Interviewer: How does a nanobody grip a surface where exposed leucines lie among acidic and basic side chains? The target is a DUF4326 domain-containing protein from Bosea.

Target sequence: MSAPIRLQLSRRKGFDLQAVSQATNGLDAINVARPSILGNPFIVGTHGTRAECVRLFLAICDGLVPLTLGDGVFEAARAYPYVVEAQTRRLKGKNLACWCTRPKPGEADLCHAAVLLGWVNNDDVETRRAALLPICEAVR

Starting nanobody: EVQLVESGGGLVQAGESLRLSCAASGSSVRRLPVGWYRQPPGKQREGVAAIGNYDIELYAESVKGRFAISKANAKNTVYLQMNSLRPEDTAVYYCKVTDGKTEYWGQGTQVTVSS

Designer: It must cover greasy patches while giving charges suitable partners. Initially, its CDR1 arginines pair with target Glu126, while CDR2 lies across target Asp62, Arg129 and nearby leucines. Numbering is sequential along each chain. Every structure and binding effect here is computed, not measured.

Interviewer: Would you expect the binder substitution Asn53→Arg, in CDR2, to destabilise the complex?

Designer: No, the complex is likely stabilised, and this becomes the baseline. Position 53 keeps its backbone hydrogen bonds to target Asp62 and Arg129 and adds a salt bridge to Asp62, despite target Arg128 nearby. Binder Arg30 also gains contact with Arg129.

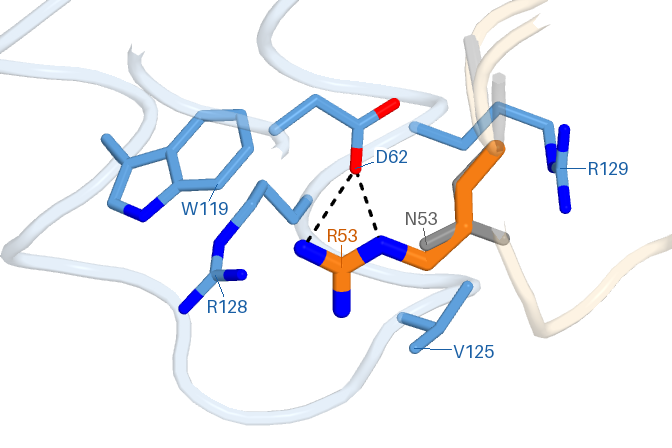
Asn53→Arg near target Asp62, Arg128 and Arg129, with the old side chain gray, the new one orange and target residues blue. Here and below, any dashes link polar atoms that lie close in one sampled model; only those that persist from model to model count as bonds in the text.

Interviewer: Do Ala50→Phe, Tyr54→His and Glu57→Lys make the binder stickier?

Designer: No, it is predicted to be far less sticky. Phe50 reaches target Leu64 and His54 hydrogen-bonds to target Asp62, but Lys57 loses the backbone bond to target Arg55. Bringing like charges together may contribute.

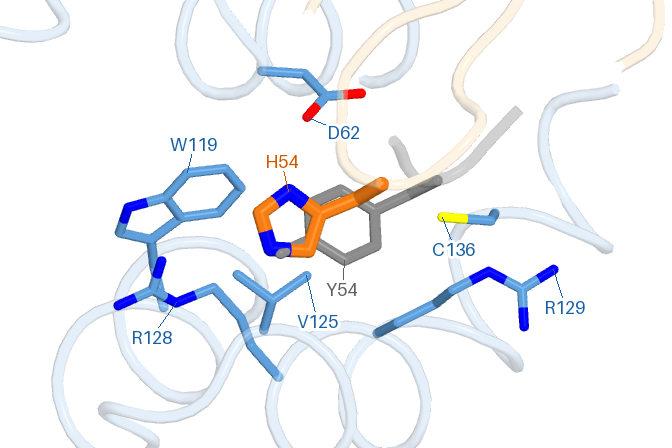
Tyr54→His among target Asp62, Trp119, Arg128 and Arg129.

Interviewer: Would you keep or drop the variant with Arg30→Gly, Gly52→Leu and Leu58→Phe?

Designer: Drop it; predicted binding suffers badly, and no reliable pose emerges. Glycine cannot supply Arg30's salt bridge to target Glu126, and the bulkier residues may crowd target Leu64.

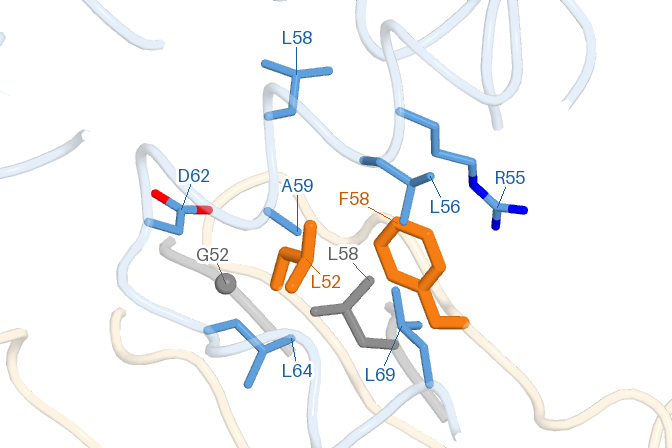
Leu58→Phe and Gly52→Leu near target Ala59, Asp62 and Leu64.

Interviewer: Would Ala50→Ile, Gly52→Glu and Leu58→Tyr destabilise the complex?

Designer: Yes, likely severely, with no dependable placement. Gly52 sits close to target Asp62 and Leu64, where glutamate could bring both crowding and repulsion, though any of these substitutions might be responsible.

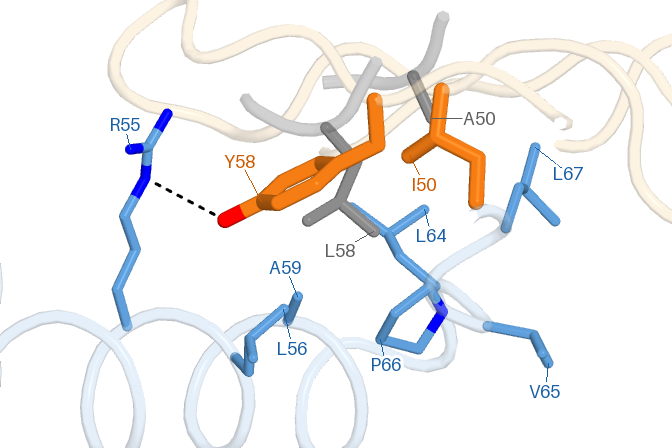
Leu58→Tyr and Ala50→Ile beside target Ala59, Leu64 and Leu67.

Interviewer: Is the binder stickier with Arg30→Gly, Arg53→Phe and Asp55→Ser?

Designer: No, much less sticky in the prediction. Phe53 keeps the backbone bonds and meets target Val125, but the salt bridges to target Asp62 and Glu126 vanish, plausibly too much to lose together. Ser55, like aspartate, only grazes target Arg140.

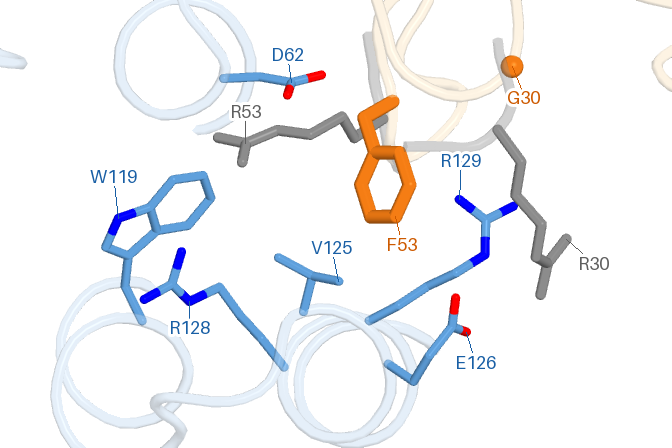
Arg53→Phe and Arg30→Gly near target Asp62, Val125 and Glu126.

Interviewer: Keep or drop Gly52→Tyr with Glu57→Asp and Tyr59→His?

Designer: Drop it; computed binding falls sharply and the pose is unresolved. Position 57 had bonded to target Arg55, while 59 was peripheral. Every variant enlarging Gly52 loses its pose, suggesting limited room, although it never changes alone.

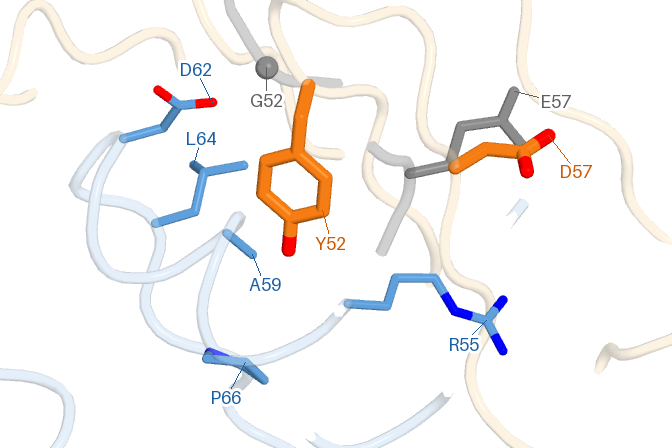
Gly52→Tyr and Glu57→Asp near target Arg55, Asp62 and Leu64.

Interviewer: Would you expect Arg53→Pro to destabilise the complex?

Designer: Yes, it is likely greatly destabilised. Proline still touches target Asp62, but the salt bridge and the backbone bonds to Asp62 and target Arg129 disappear. Its ring removes the backbone NH and restricts the loop, probably explaining the loss.

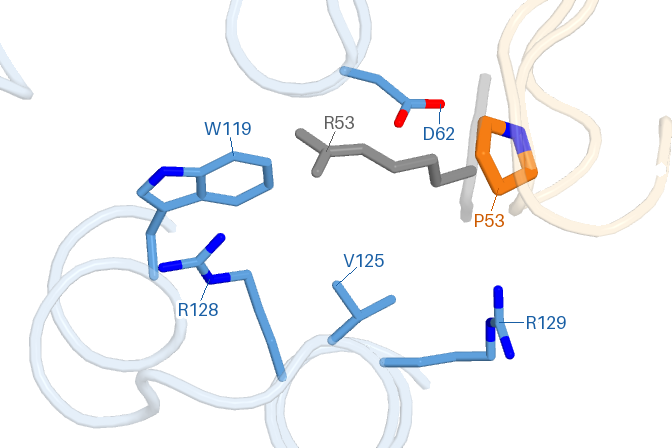
Arg53→Pro beside target Asp62 and Arg129.

Interviewer: Does Arg53→Thr make it stickier?

Designer: No, it is predicted to be about equally sticky, so Arg53 stays. Threonine preserves the backbone bonds and replaces the salt bridge with a hydrogen bond to target Asp62. Positive charge therefore seems optional here.

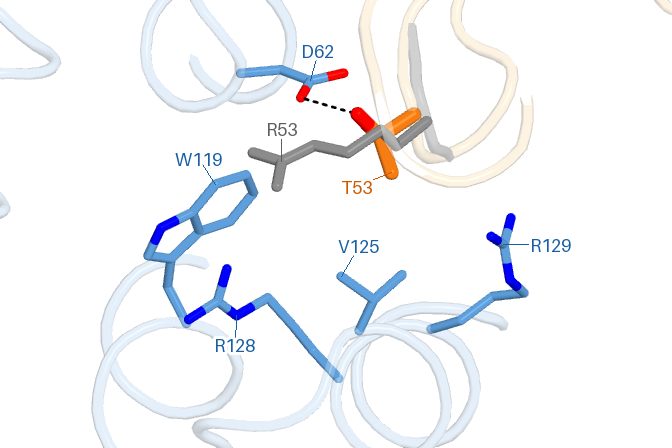
Arg53→Thr near target Asp62, Arg128 and Arg129.

Interviewer: Would you keep Arg53→Tyr with Glu57→Leu and, in CDR3, Gly100→Ile?

Designer: Drop it; expected binding suffers heavily, with no trustworthy pose to explain why. Charged partners for target Asp62 and Arg55 are both removed, while Gly100 had no stable contact.

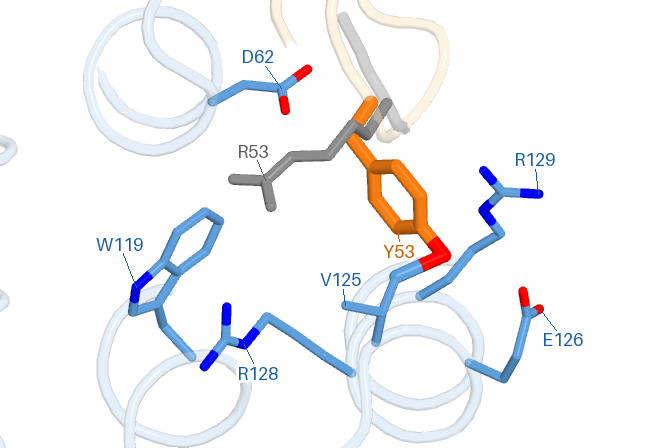
Arg53→Tyr near target Asp62, Val125 and Arg129.

Interviewer: Would Tyr54→Asn, Glu57→Gln and Tyr59→Phe destabilise the complex?

Designer: Yes, likely by a wide margin. Asn54 hydrogen-bonds to target Asp62 but gives up tyrosine's packing against target Arg128 and Arg129. Gln57 releases target Arg55, and Phe59 makes no lasting contact. New polar bonds apparently cannot compensate.

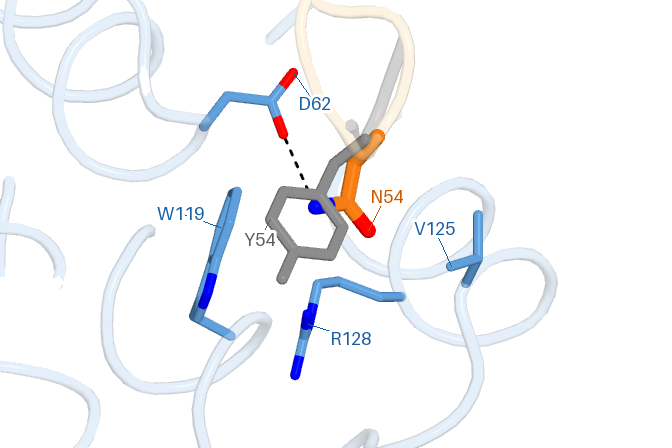
Tyr54→Asn near target Asp62, Trp119 and Arg128, with the old binder laid onto the new pose.

Interviewer: Do Arg31→Lys, Ile56→Pro and Gly100→Arg make it stickier?

Designer: No, the modelled binder is far less sticky. Arg100 gains a salt bridge to target Glu85, but Pro56 abandons isoleucine's packing against target Arg55 and Leu58. Position 31 had little contact to lose, so I suspect the proline.

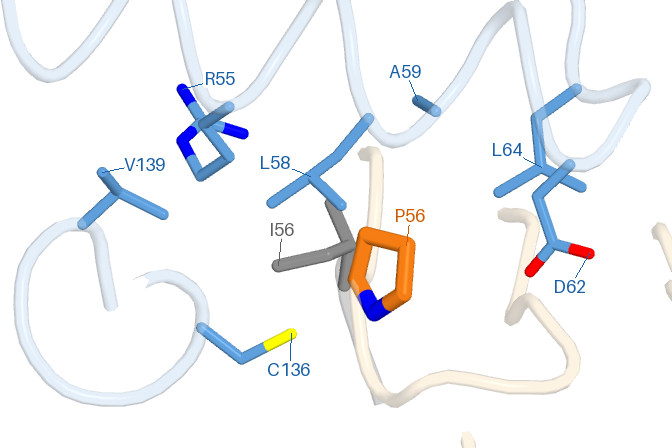
Ile56→Pro near target Arg55, Leu58 and Asp62.

Interviewer: Keep or drop Asp55→Trp?

Designer: Drop it; predicted binding suffers greatly. Aspartate only brushed target Arg140, whereas tryptophan contacts target Trp119, Arg129, Leu132 and Cys136. However, the pose shifts and binder Arg30 loses Arg129, perhaps the price of fitting the ring there.

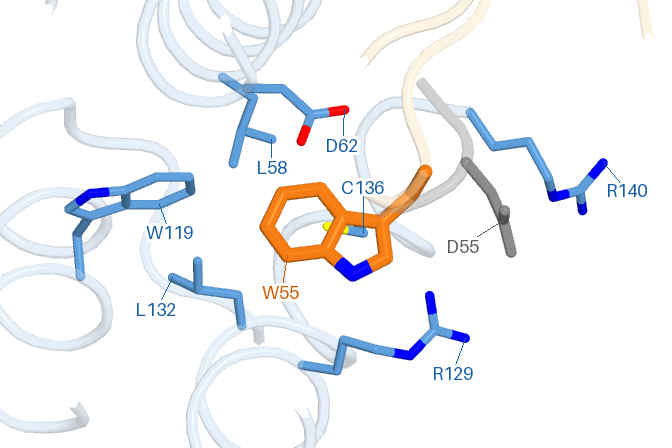
Asp55→Trp among target Trp119, Arg129, Leu132 and Cys136.

Interviewer: Would Pro33→Leu, Ala50→Leu and Asp55→Trp together destabilise the complex?

Designer: No, it is likely stabilised, and all three enter the baseline. Where proline and alanine made glancing contacts, Leu33 covers target Asp62, Gly63 and Leu64, and Leu50 reaches target Leu67. Trp55 now lies against target Arg129, Leu133, Cys136 and Arg140. Since tryptophan alone scores poorly, one or both leucines apparently make the difference, perhaps by anchoring the greasy loop.

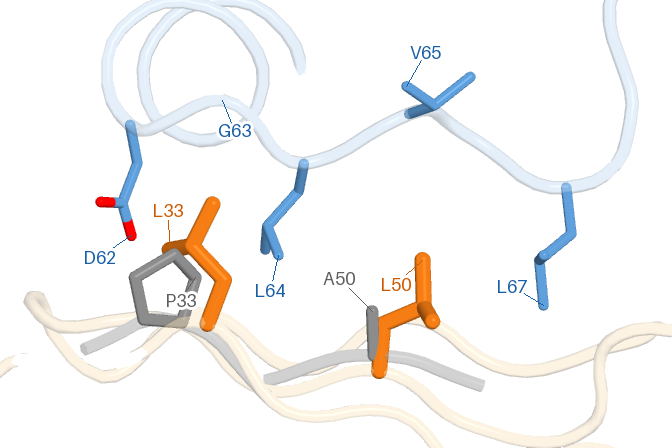
Pro33→Leu and Ala50→Leu along target Gly63, Leu64 and Leu67.

Interviewer: Is it stickier with Arg31→Tyr, Leu50→Ala and Trp55→Asp?

Designer: No, about equally sticky by prediction, so the baseline holds. Packing at 50 and 55 dwindles, but Asp55 pairs with target Arg129, and Tyr31 rests against target Val125 and hydrogen-bonds to target Glu126. Gains may offset losses.

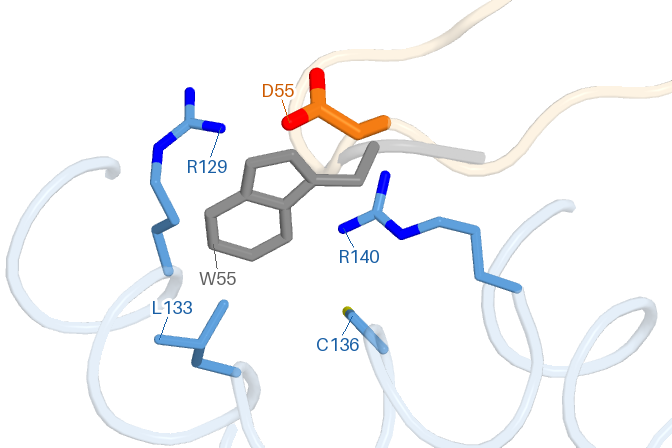
Trp55→Asp near target Arg129, Leu133 and Cys136.

Interviewer: Would you keep Arg31→Ser?

Designer: Either way; computed binding hardly shifts, and the baseline is unchanged. Arginine only skimmed target Val125 and serine has no persistent contact, so little seems at stake.

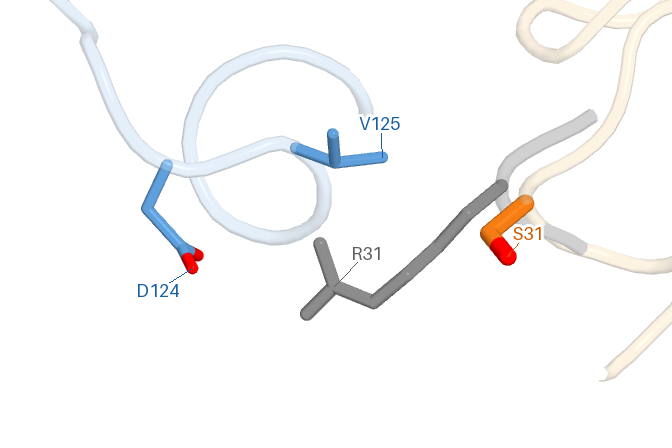
Arg31→Ser near target Asp124 and Val125.

Interviewer: Would Leu33→Glu, Arg53→Tyr and Tyr54→Trp destabilise the complex?

Designer: Yes, likely drastically; no convincing pose remains. All three original residues contacted target Asp62. Adding an acid beside it while removing its salt-bridge partner could be costly, as could enlarging the well-surrounded Tyr54.

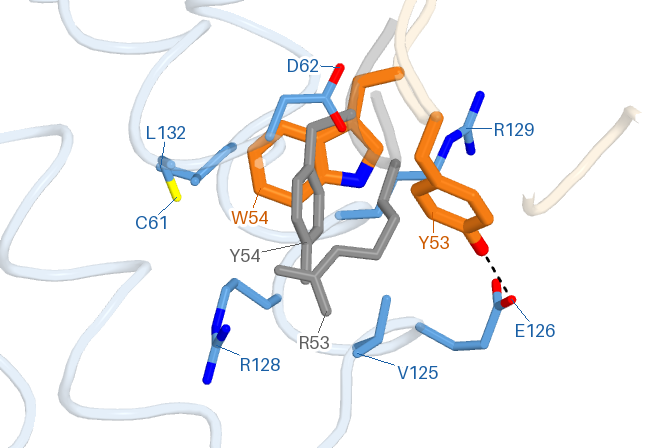
Tyr54→Trp and Arg53→Tyr near target Asp62, Arg128 and Arg129.

Interviewer: Do Arg31→Tyr, Glu57→Asp and Tyr59→Phe make it stickier?

Designer: Yes, it is predicted to be stickier, and these are carried forward. Tyr31 again engages target Val125 and Glu126. The shorter Asp57 keeps the backbone bond to target Arg55 and adds a salt bridge, while Phe59 stays peripheral. Each appeared earlier in a neutral or poorer combination, so none earns sole credit.

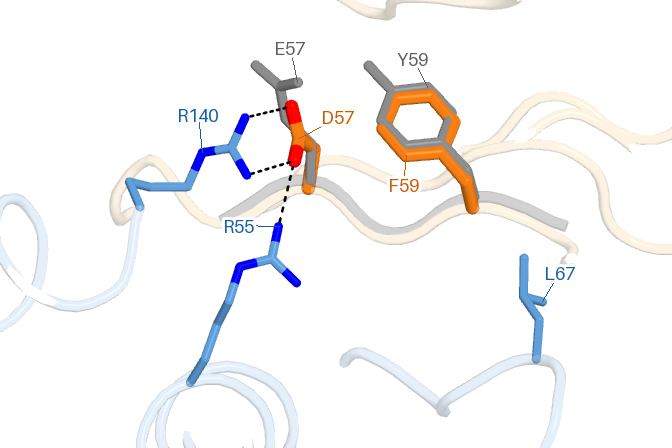
Glu57→Asp and Tyr59→Phe near target Arg55 and Leu67.

Interviewer: Which design is best overall?

Designer: That last variant, with a confidently modelled interface and far better predicted binding than the start.

Final nanobody: EVQLVESGGGLVQAGESLRLSCAASGSSVRYLLVGWYRQPPGKQREGVALIGRYWIDLFAESVKGRFAISKANAKNTVYLQMNSLRPEDTAVYYCKVTDGKTEYWGQGTQVTVSS

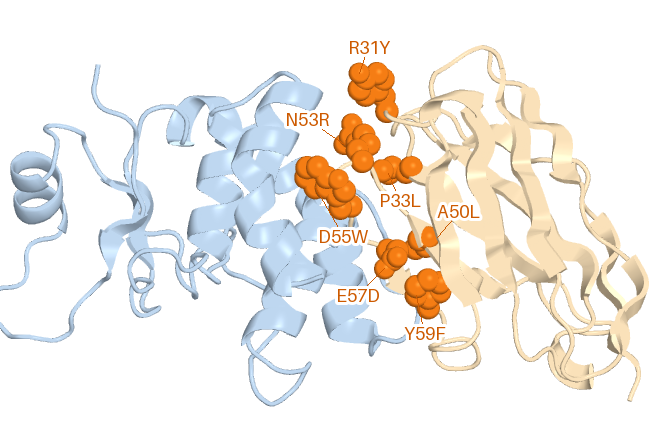
The whole final complex, target pale blue and binder pale orange, with side chains that differ from the start as orange spheres.

Interviewer: What does this target want from a binder?

Designer: The predictions favor a CDR2-led interface. Binder position 53 needs backbone bonding to target Asp62 and Arg129, with arginine or threonine serving Asp62. Tyr54 supplies a ring against target Trp119, Arg128 and Arg129. Aliphatic residues at binder 33, 50, 56 and 58 cover the stretch from target Leu58 to Leu67.

Around that core, the predictions favor binder Arg30 and Tyr31 facing target Glu126, and an acid at 57 facing target Arg55, though these preferences come from combined substitutions. Trp55 fits only in company, here with Leu33 and Leu50. Avoid proline at 53, and be wary of proline at 56, replacing Tyr54 or putting bulk at Gly52.